The target is the nucleotidyltransferase domain-containing protein of a Spirochaetaceae bacterium.

Target sequence: MNWTAEDTREVAQRRLKKEAVRAAALEQRRSAAHEHAAKLAQEIGAADTTVRRIWGFGSVFDRRLRFREGSDIDLAVEGGSIVAWKMSQQSDWKIDWVELEEQDDSMLRSVQSAGVVLYER

Starting nanobody, numbered sequentially: DVQLQESGGGLVQAGGSLRLSCAASGSIVSNYPMGWWRQAPGKEREFVARIDNLGNTRLADSVKGRFTISIDSAENTLALQMNRLKPEDTAVYYCFALLERRYWGQGTQVTVSS

All structures and binding effects here are computed predictions, not measurements.

## Mutant 1

The binder's Arg102, in CDR3, forms salt bridges with target Glu99 and Glu102. Does tyrosine in place of Arg102 hurt binding?

Prediction: Yes, badly. No reliable pose emerges, probably because a neutral ring cannot pair with these acidic residues. The starting design remains the baseline.

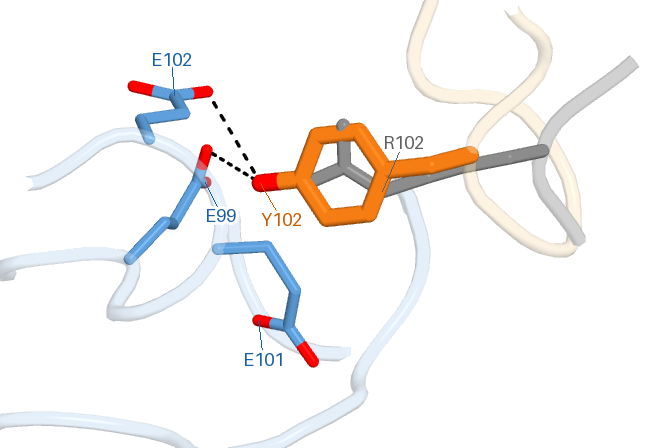
Tyrosine in place of Arg102 near target Glu99, Glu101 and Glu102, with the old side chain gray, the new orange and the target's residues blue. Dashes in these pictures mark polar contacts in a single prediction; the text counts only contacts that most of the models share.

## Mutant 2

The binder's Leu54 (CDR2) grazes target Trp85, and its Leu98 (CDR3) rests on target Ser81. Is the mutant with lysine in place of both an improvement over the baseline?

Prediction: No, a step backward. The model cannot place the binder with confidence, and neither change can be blamed individually.

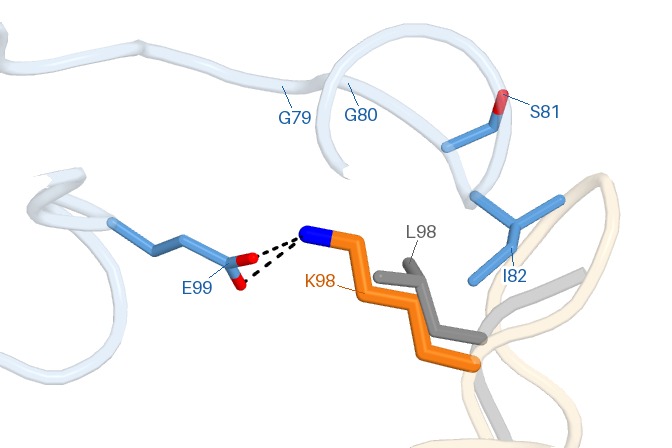
Lysine in place of Leu98, with target Ser81 and Glu99.

## Mutant 3

The binder's Leu99, in CDR3, makes a backbone-to-backbone hydrogen bond with target Ile82. Is this binder improved by threonine in place of Leu99?

Prediction: It appears not; binding worsens and the pose is uncertain. Threonine branches close to the backbone, which may disturb the geometry of that bond.

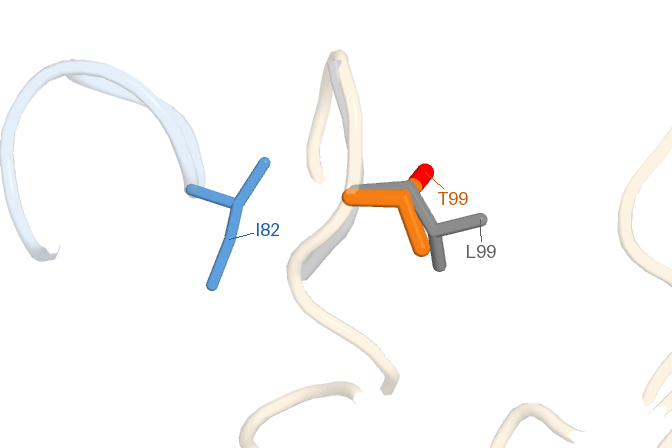
Threonine in place of Leu99, with target Ile82.

## Mutant 4

The binder's Pro33, in CDR1, lies against target Ile82, the backbone partner of binder Leu99. True or false: isoleucine in place of Pro33, with glycine in place of Leu99, strengthens binding.

Prediction: True, binding improves. Ile33 reaches target Trp85 as well as Ile82, and Gly99 keeps the backbone bond. Broader hydrophobic packing or a less crowded backbone may outweigh what is lost: binder Tyr32 leaves target Ile82, and binder Arg102 leaves target Glu102. The pair enters the baseline.

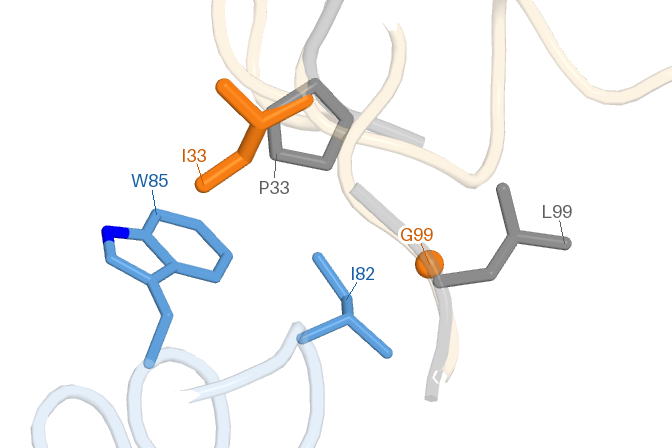
Isoleucine in place of Pro33 and glycine in place of Leu99, with target Ile82 and Trp85.

## Mutant 5

The binder's Gly99 bonds to the backbone of target Ile82, while its Glu100 brushes target Thr50, Ser81 and Ile82. Could glutamine in place of Gly99 and threonine in place of Glu100 give a tighter hold?

Prediction: No, a far looser hold, with no dependable pose. Either change might distort CDR3 around the backbone bond.

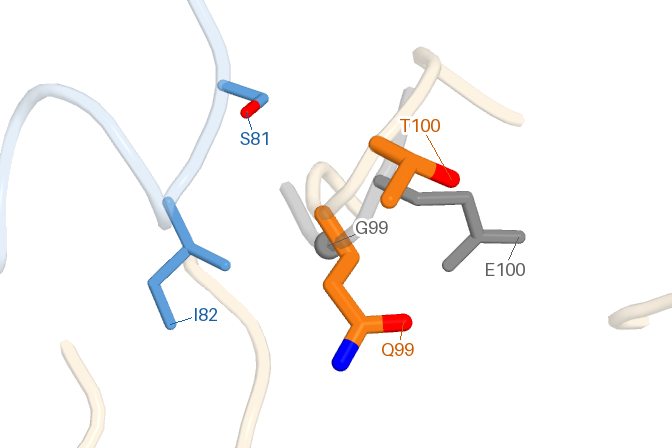
Glutamine in place of Gly99 and threonine in place of Glu100, with target Ser81 and Ile82.

## Mutant 6

The binder's Leu98 still rests on target Ser81. Does lysine in place of Leu98, on its own, hurt binding?

Prediction: No, it helps, and Lys98 joins the baseline. It stays against Ser81 and adds a salt bridge to target Glu99, the likely benefit. Binder Arg102 trades that glutamate for hydrogen bonds to the backbone of target Gly79 and Gly80, and binder Asn53 meets target Ile82. Mutant 2 also had Lys98, so neighboring residues seem to matter.

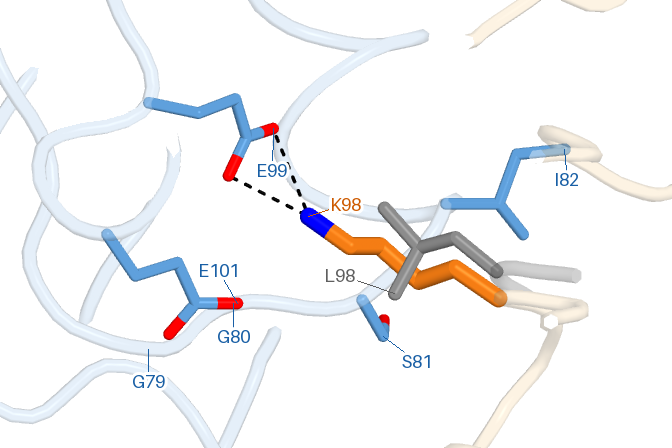
Lysine in place of Leu98, with target Gly79, Gly80, Ser81 and Glu99.

## Mutant 7

The binder's Asp52, in CDR2, sits against target Trp85. Is the mutant with phenylalanine in place of Asp52 an improvement over the baseline?

Prediction: No, a large step backward. Phe52 touches target Ile82 and Trp85, but binder Asn53 loses its packing on Ile82 and its hydrogen bond to Trp85. The bulky ring plausibly displaces its neighbor.

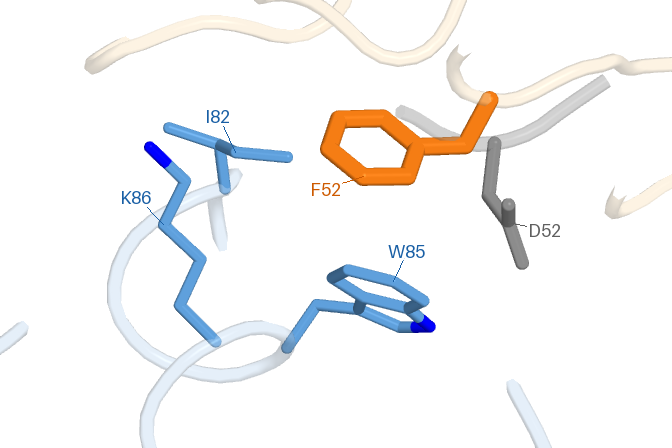
Phenylalanine in place of Asp52, with target Ile82 and Trp85.

## Mutant 8

The binder's Glu100 only skims target Thr50, Ser81 and Ile82. Is this binder improved by lysine in place of Glu100?

Prediction: It appears not; binding worsens sharply, and no convincing pose is found. Such light contacts do not explain the drop. The glutamate may help shape CDR3 or balance its positive charges.

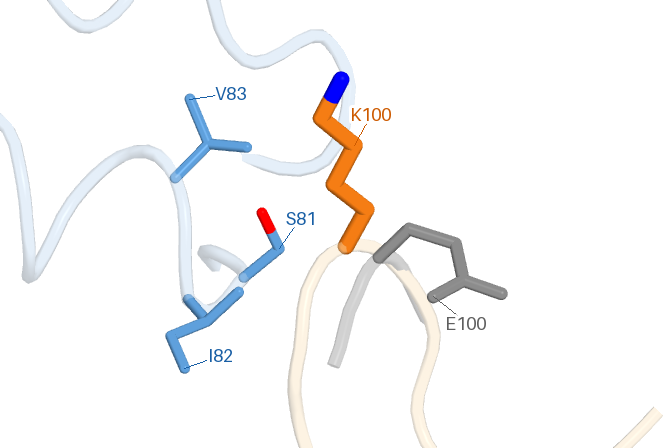
Lysine in place of Glu100, laid onto the baseline's pose near target Ser81, Ile82 and Val83.

## Mutant 9

The binder's Asn53 touches target Ile82 and hydrogen-bonds to target Trp85, which binder Leu54 hardly reaches. True or false: proline in place of Asn53, with lysine in place of Leu54, strengthens binding.

Prediction: True, and both changes enter the baseline. Pro53 gives up the hydrogen bond but nestles against Ile82 and Trp85. Lys54 lies along Trp85 and target Gln89, hydrogen-bonding to the latter. Proline may stiffen CDR2 while lysine extends its reach, though their contributions cannot be separated.

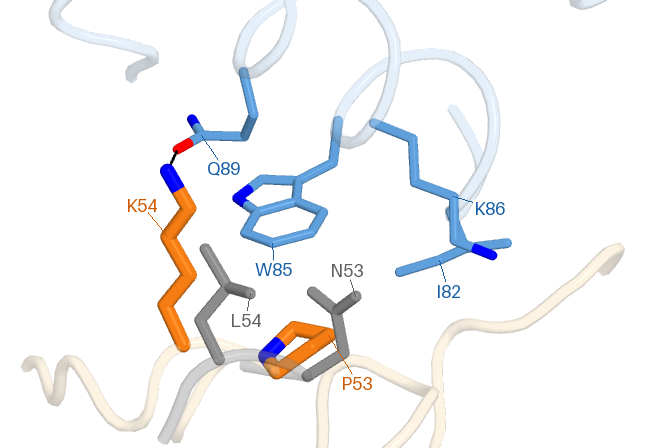
Proline in place of Asn53 and lysine in place of Leu54, with target Ile82, Trp85 and Gln89.

## Mutant 10

The binder's Lys54 contacts target Trp85 and Gln89, and its Lys98 contacts target Ser81 and Glu99. Could tyrosine in place of Lys54 and leucine in place of Lys98 tighten the hold?

Prediction: No, the hold loosens. Both new residues still pack, but the Gln89 hydrogen bond and the Glu99 salt bridge disappear, and binder Pro53 leaves target Ile82. Packing alone seems a poor substitute for these polar links.

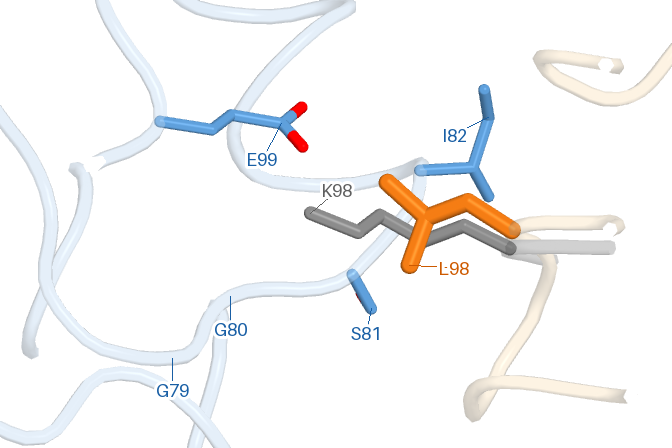
Leucine in place of Lys98, with target Ser81 and Glu99.

## Mutant 11

The binder's Lys98 rests on target Ser81 and pairs with target Glu99. Does arginine in place of Lys98 hurt binding?

Prediction: Yes, it hurts. Arg98 keeps the same partners, so the contacts leave the loss unexplained. Its broader charged tip may fit less well.

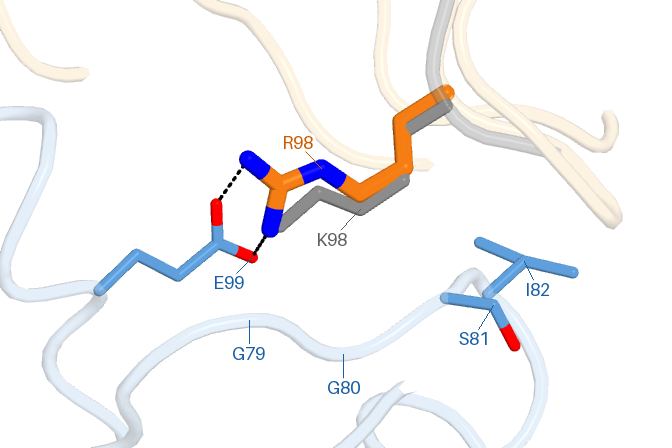
Arginine in place of Lys98, with target Ser81 and Glu99.

## Mutant 12

The binder's Lys98 pairs with target Glu99. Its Arg102 bonds to the backbone of target Gly79 and Gly80 and now bridges to target Glu101. Is the mutant with arginine in place of Lys98 and glutamine in place of Arg102 an improvement?

Prediction: No, a step backward. Arg98 bridges to target Glu99 and Glu102, but binder Arg58 loses its salt bridge to that Glu102, and Gln102 finds no lasting partner. Arg98 alone is already unfavorable, so the glutamine need not be responsible.

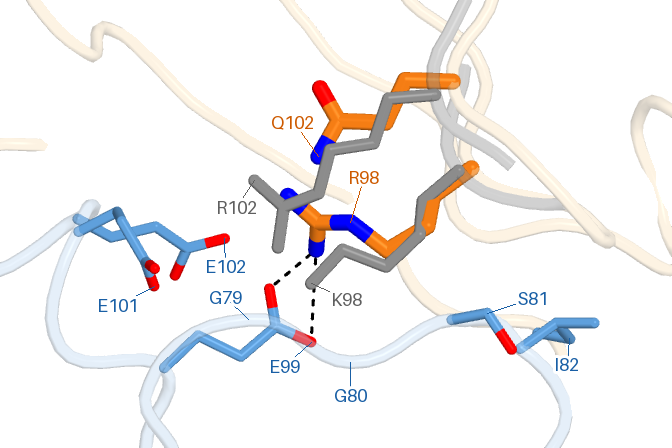
Arginine in place of Lys98 and glutamine in place of Arg102, with target Gly79, Gly80, Glu99, Glu101 and Glu102.

## Mutant 13

The binder's Tyr32 (CDR1) grazes target Ile82, and its Arg102 engages target Gly79, Gly80 and Glu101. Is this binder improved by aspartate in place of Tyr32 and proline in place of Arg102?

Prediction: It appears not; binding is essentially unchanged, and the baseline stays. Asp32 remains marginal, Pro102 makes no stable contact, and binder Glu100 now packs against target Val83. Arg102's bonds seem dispensable here, or their loss is offset.

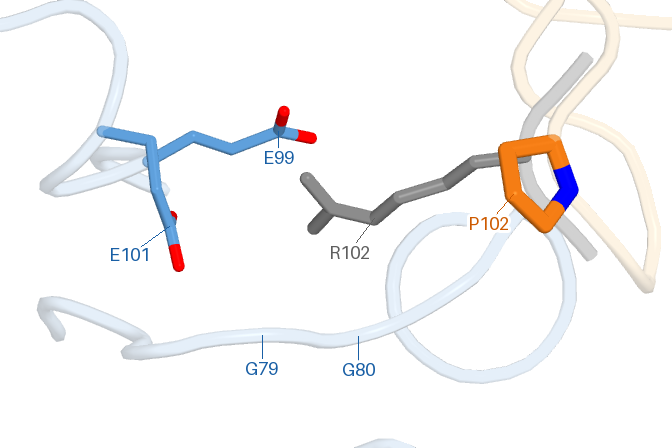
Proline in place of Arg102, with target Gly79, Gly80 and Glu101.

## Mutant 14

The binder's Gly99 holds the backbone of target Ile82, and its Glu100 lightly touches target Thr50, Ser81 and Ile82. True or false: tyrosine in place of Gly99, with arginine in place of Glu100, strengthens binding.

Prediction: False; binding gets much weaker, with no trustworthy pose. Bulk at position 99 may contribute, though a positive charge at position 100 suffices for a large loss in mutant 8.

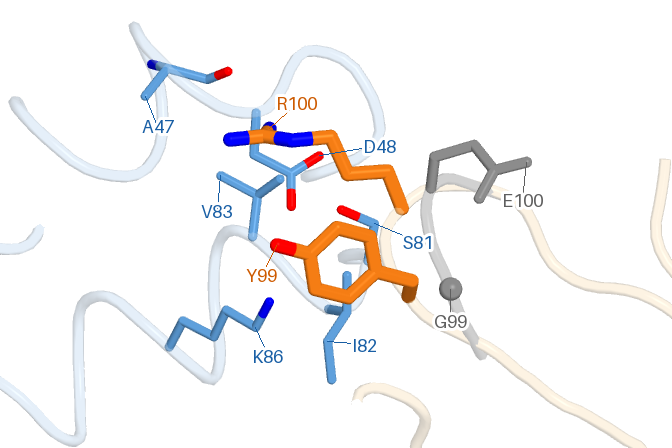
Tyrosine in place of Gly99 and arginine in place of Glu100, laid onto the baseline's pose near target Ser81, Ile82 and Val83.

## Mutant 15

The binder's Asp52 touches target Trp85, and its Arg102 engages target Gly79, Gly80 and Glu101. Could tryptophan in place of Asp52 and tyrosine in place of Arg102 give a tighter hold?

Prediction: No, a much looser one. Trp52 still meets Trp85, while Tyr102 merely brushes target Glu102, and binder Lys98 gains a bond to Gly80's backbone. Aromatic rings fare poorly at each position separately, so both may contribute.

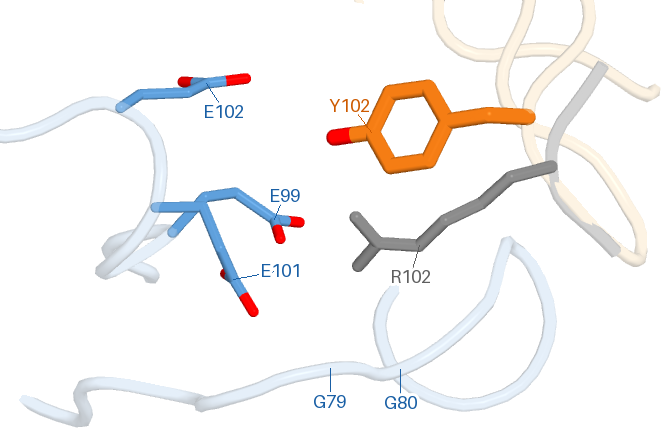
Tyrosine in place of Arg102, with target Gly79, Gly80, Glu101 and Glu102.

## Mutant 16

The binder's Pro53 lies against target Ile82 and Trp85, and its Lys98 pairs with target Glu99. Does phenylalanine in place of Pro53, with asparagine in place of Lys98, hurt binding?

Prediction: Yes, severely. Phe53 additionally reaches target Lys86, but binder Lys54 lets go of target Gln89. Asn98 keeps target Ser81 without the salt bridge, and binder Arg102 parts from target Glu101. Crowding in CDR2 and lost charge pairing are both plausible causes.

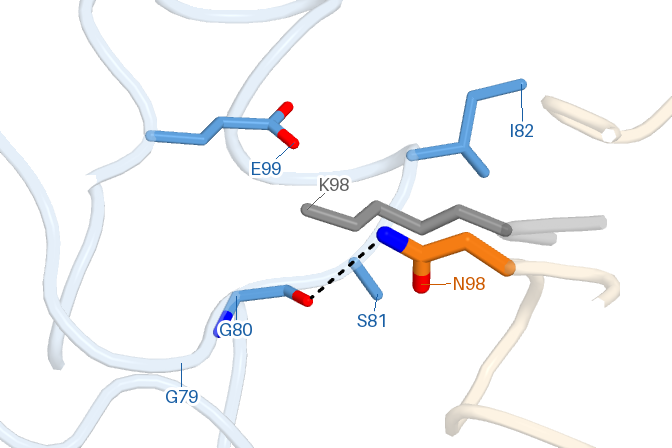
Asparagine in place of Lys98, with target Ser81 and Glu99.

## Mutant 17

The binder's Asp52 and Pro53 both touch target Trp85, and Pro53 also meets target Ile82. Is the mutant with arginine in place of Asp52 and tyrosine in place of Pro53 an improvement?

Prediction: No, a large step backward. Arg52 bridges to target Glu99, and Tyr53 trades Ile82 for target Lys86. However, binder Ile33 and Lys54 come off Trp85, and Lys54 loses its hydrogen bond to target Gln89. The larger side chains probably push their neighbors away.

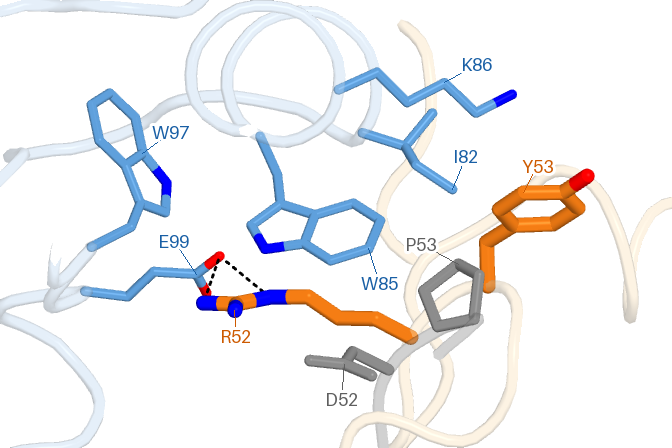
Arginine in place of Asp52 and tyrosine in place of Pro53, with target Ile82, Trp85, Lys86 and Glu99.

## What this target wants

The best design is mutant 9, which carries Ile33, Pro53, Lys54, Lys98 and Gly99 and is predicted to bind far better than the starting nanobody.

Final sequence: DVQLQESGGGLVQAGGSLRLSCAASGSIVSNYIMGWWRQAPGKEREFVARIDPKGNTRLADSVKGRFTISIDSAENTLALQMNRLKPEDTAVYYCFAKGERRYWGQGTQVTVSS

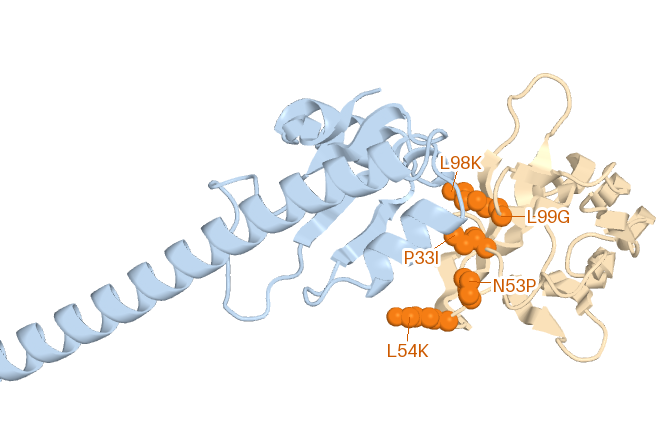
The final complex, with the target pale blue, the binder pale orange and the changed side chains as orange spheres.

The predictions favor compact nonpolar side chains, binder Ile33 and Pro53, against target Ile82 and Trp85, with a small Asp52 alongside. They favor binder Lys54 reaching target Gln89, and binder Gly99 bonding to the backbone of target Ile82.

On the acidic patch, they favor lysine specifically at binder position 98, paired with target Glu99. Binder Arg50 and Arg58 bridge to target Glu102, and framework Trp37 and Phe47 pack against target Glu101 and Glu102 respectively, though these binder positions are untested. Binder Arg102 is well connected but appears replaceable in some settings.

The predictions argue against bulky residues at binder positions 52 and 53, tyrosine at 102, and replacing Glu100, particularly with a positive charge. A new contact seems to help little when it costs neighboring residues theirs.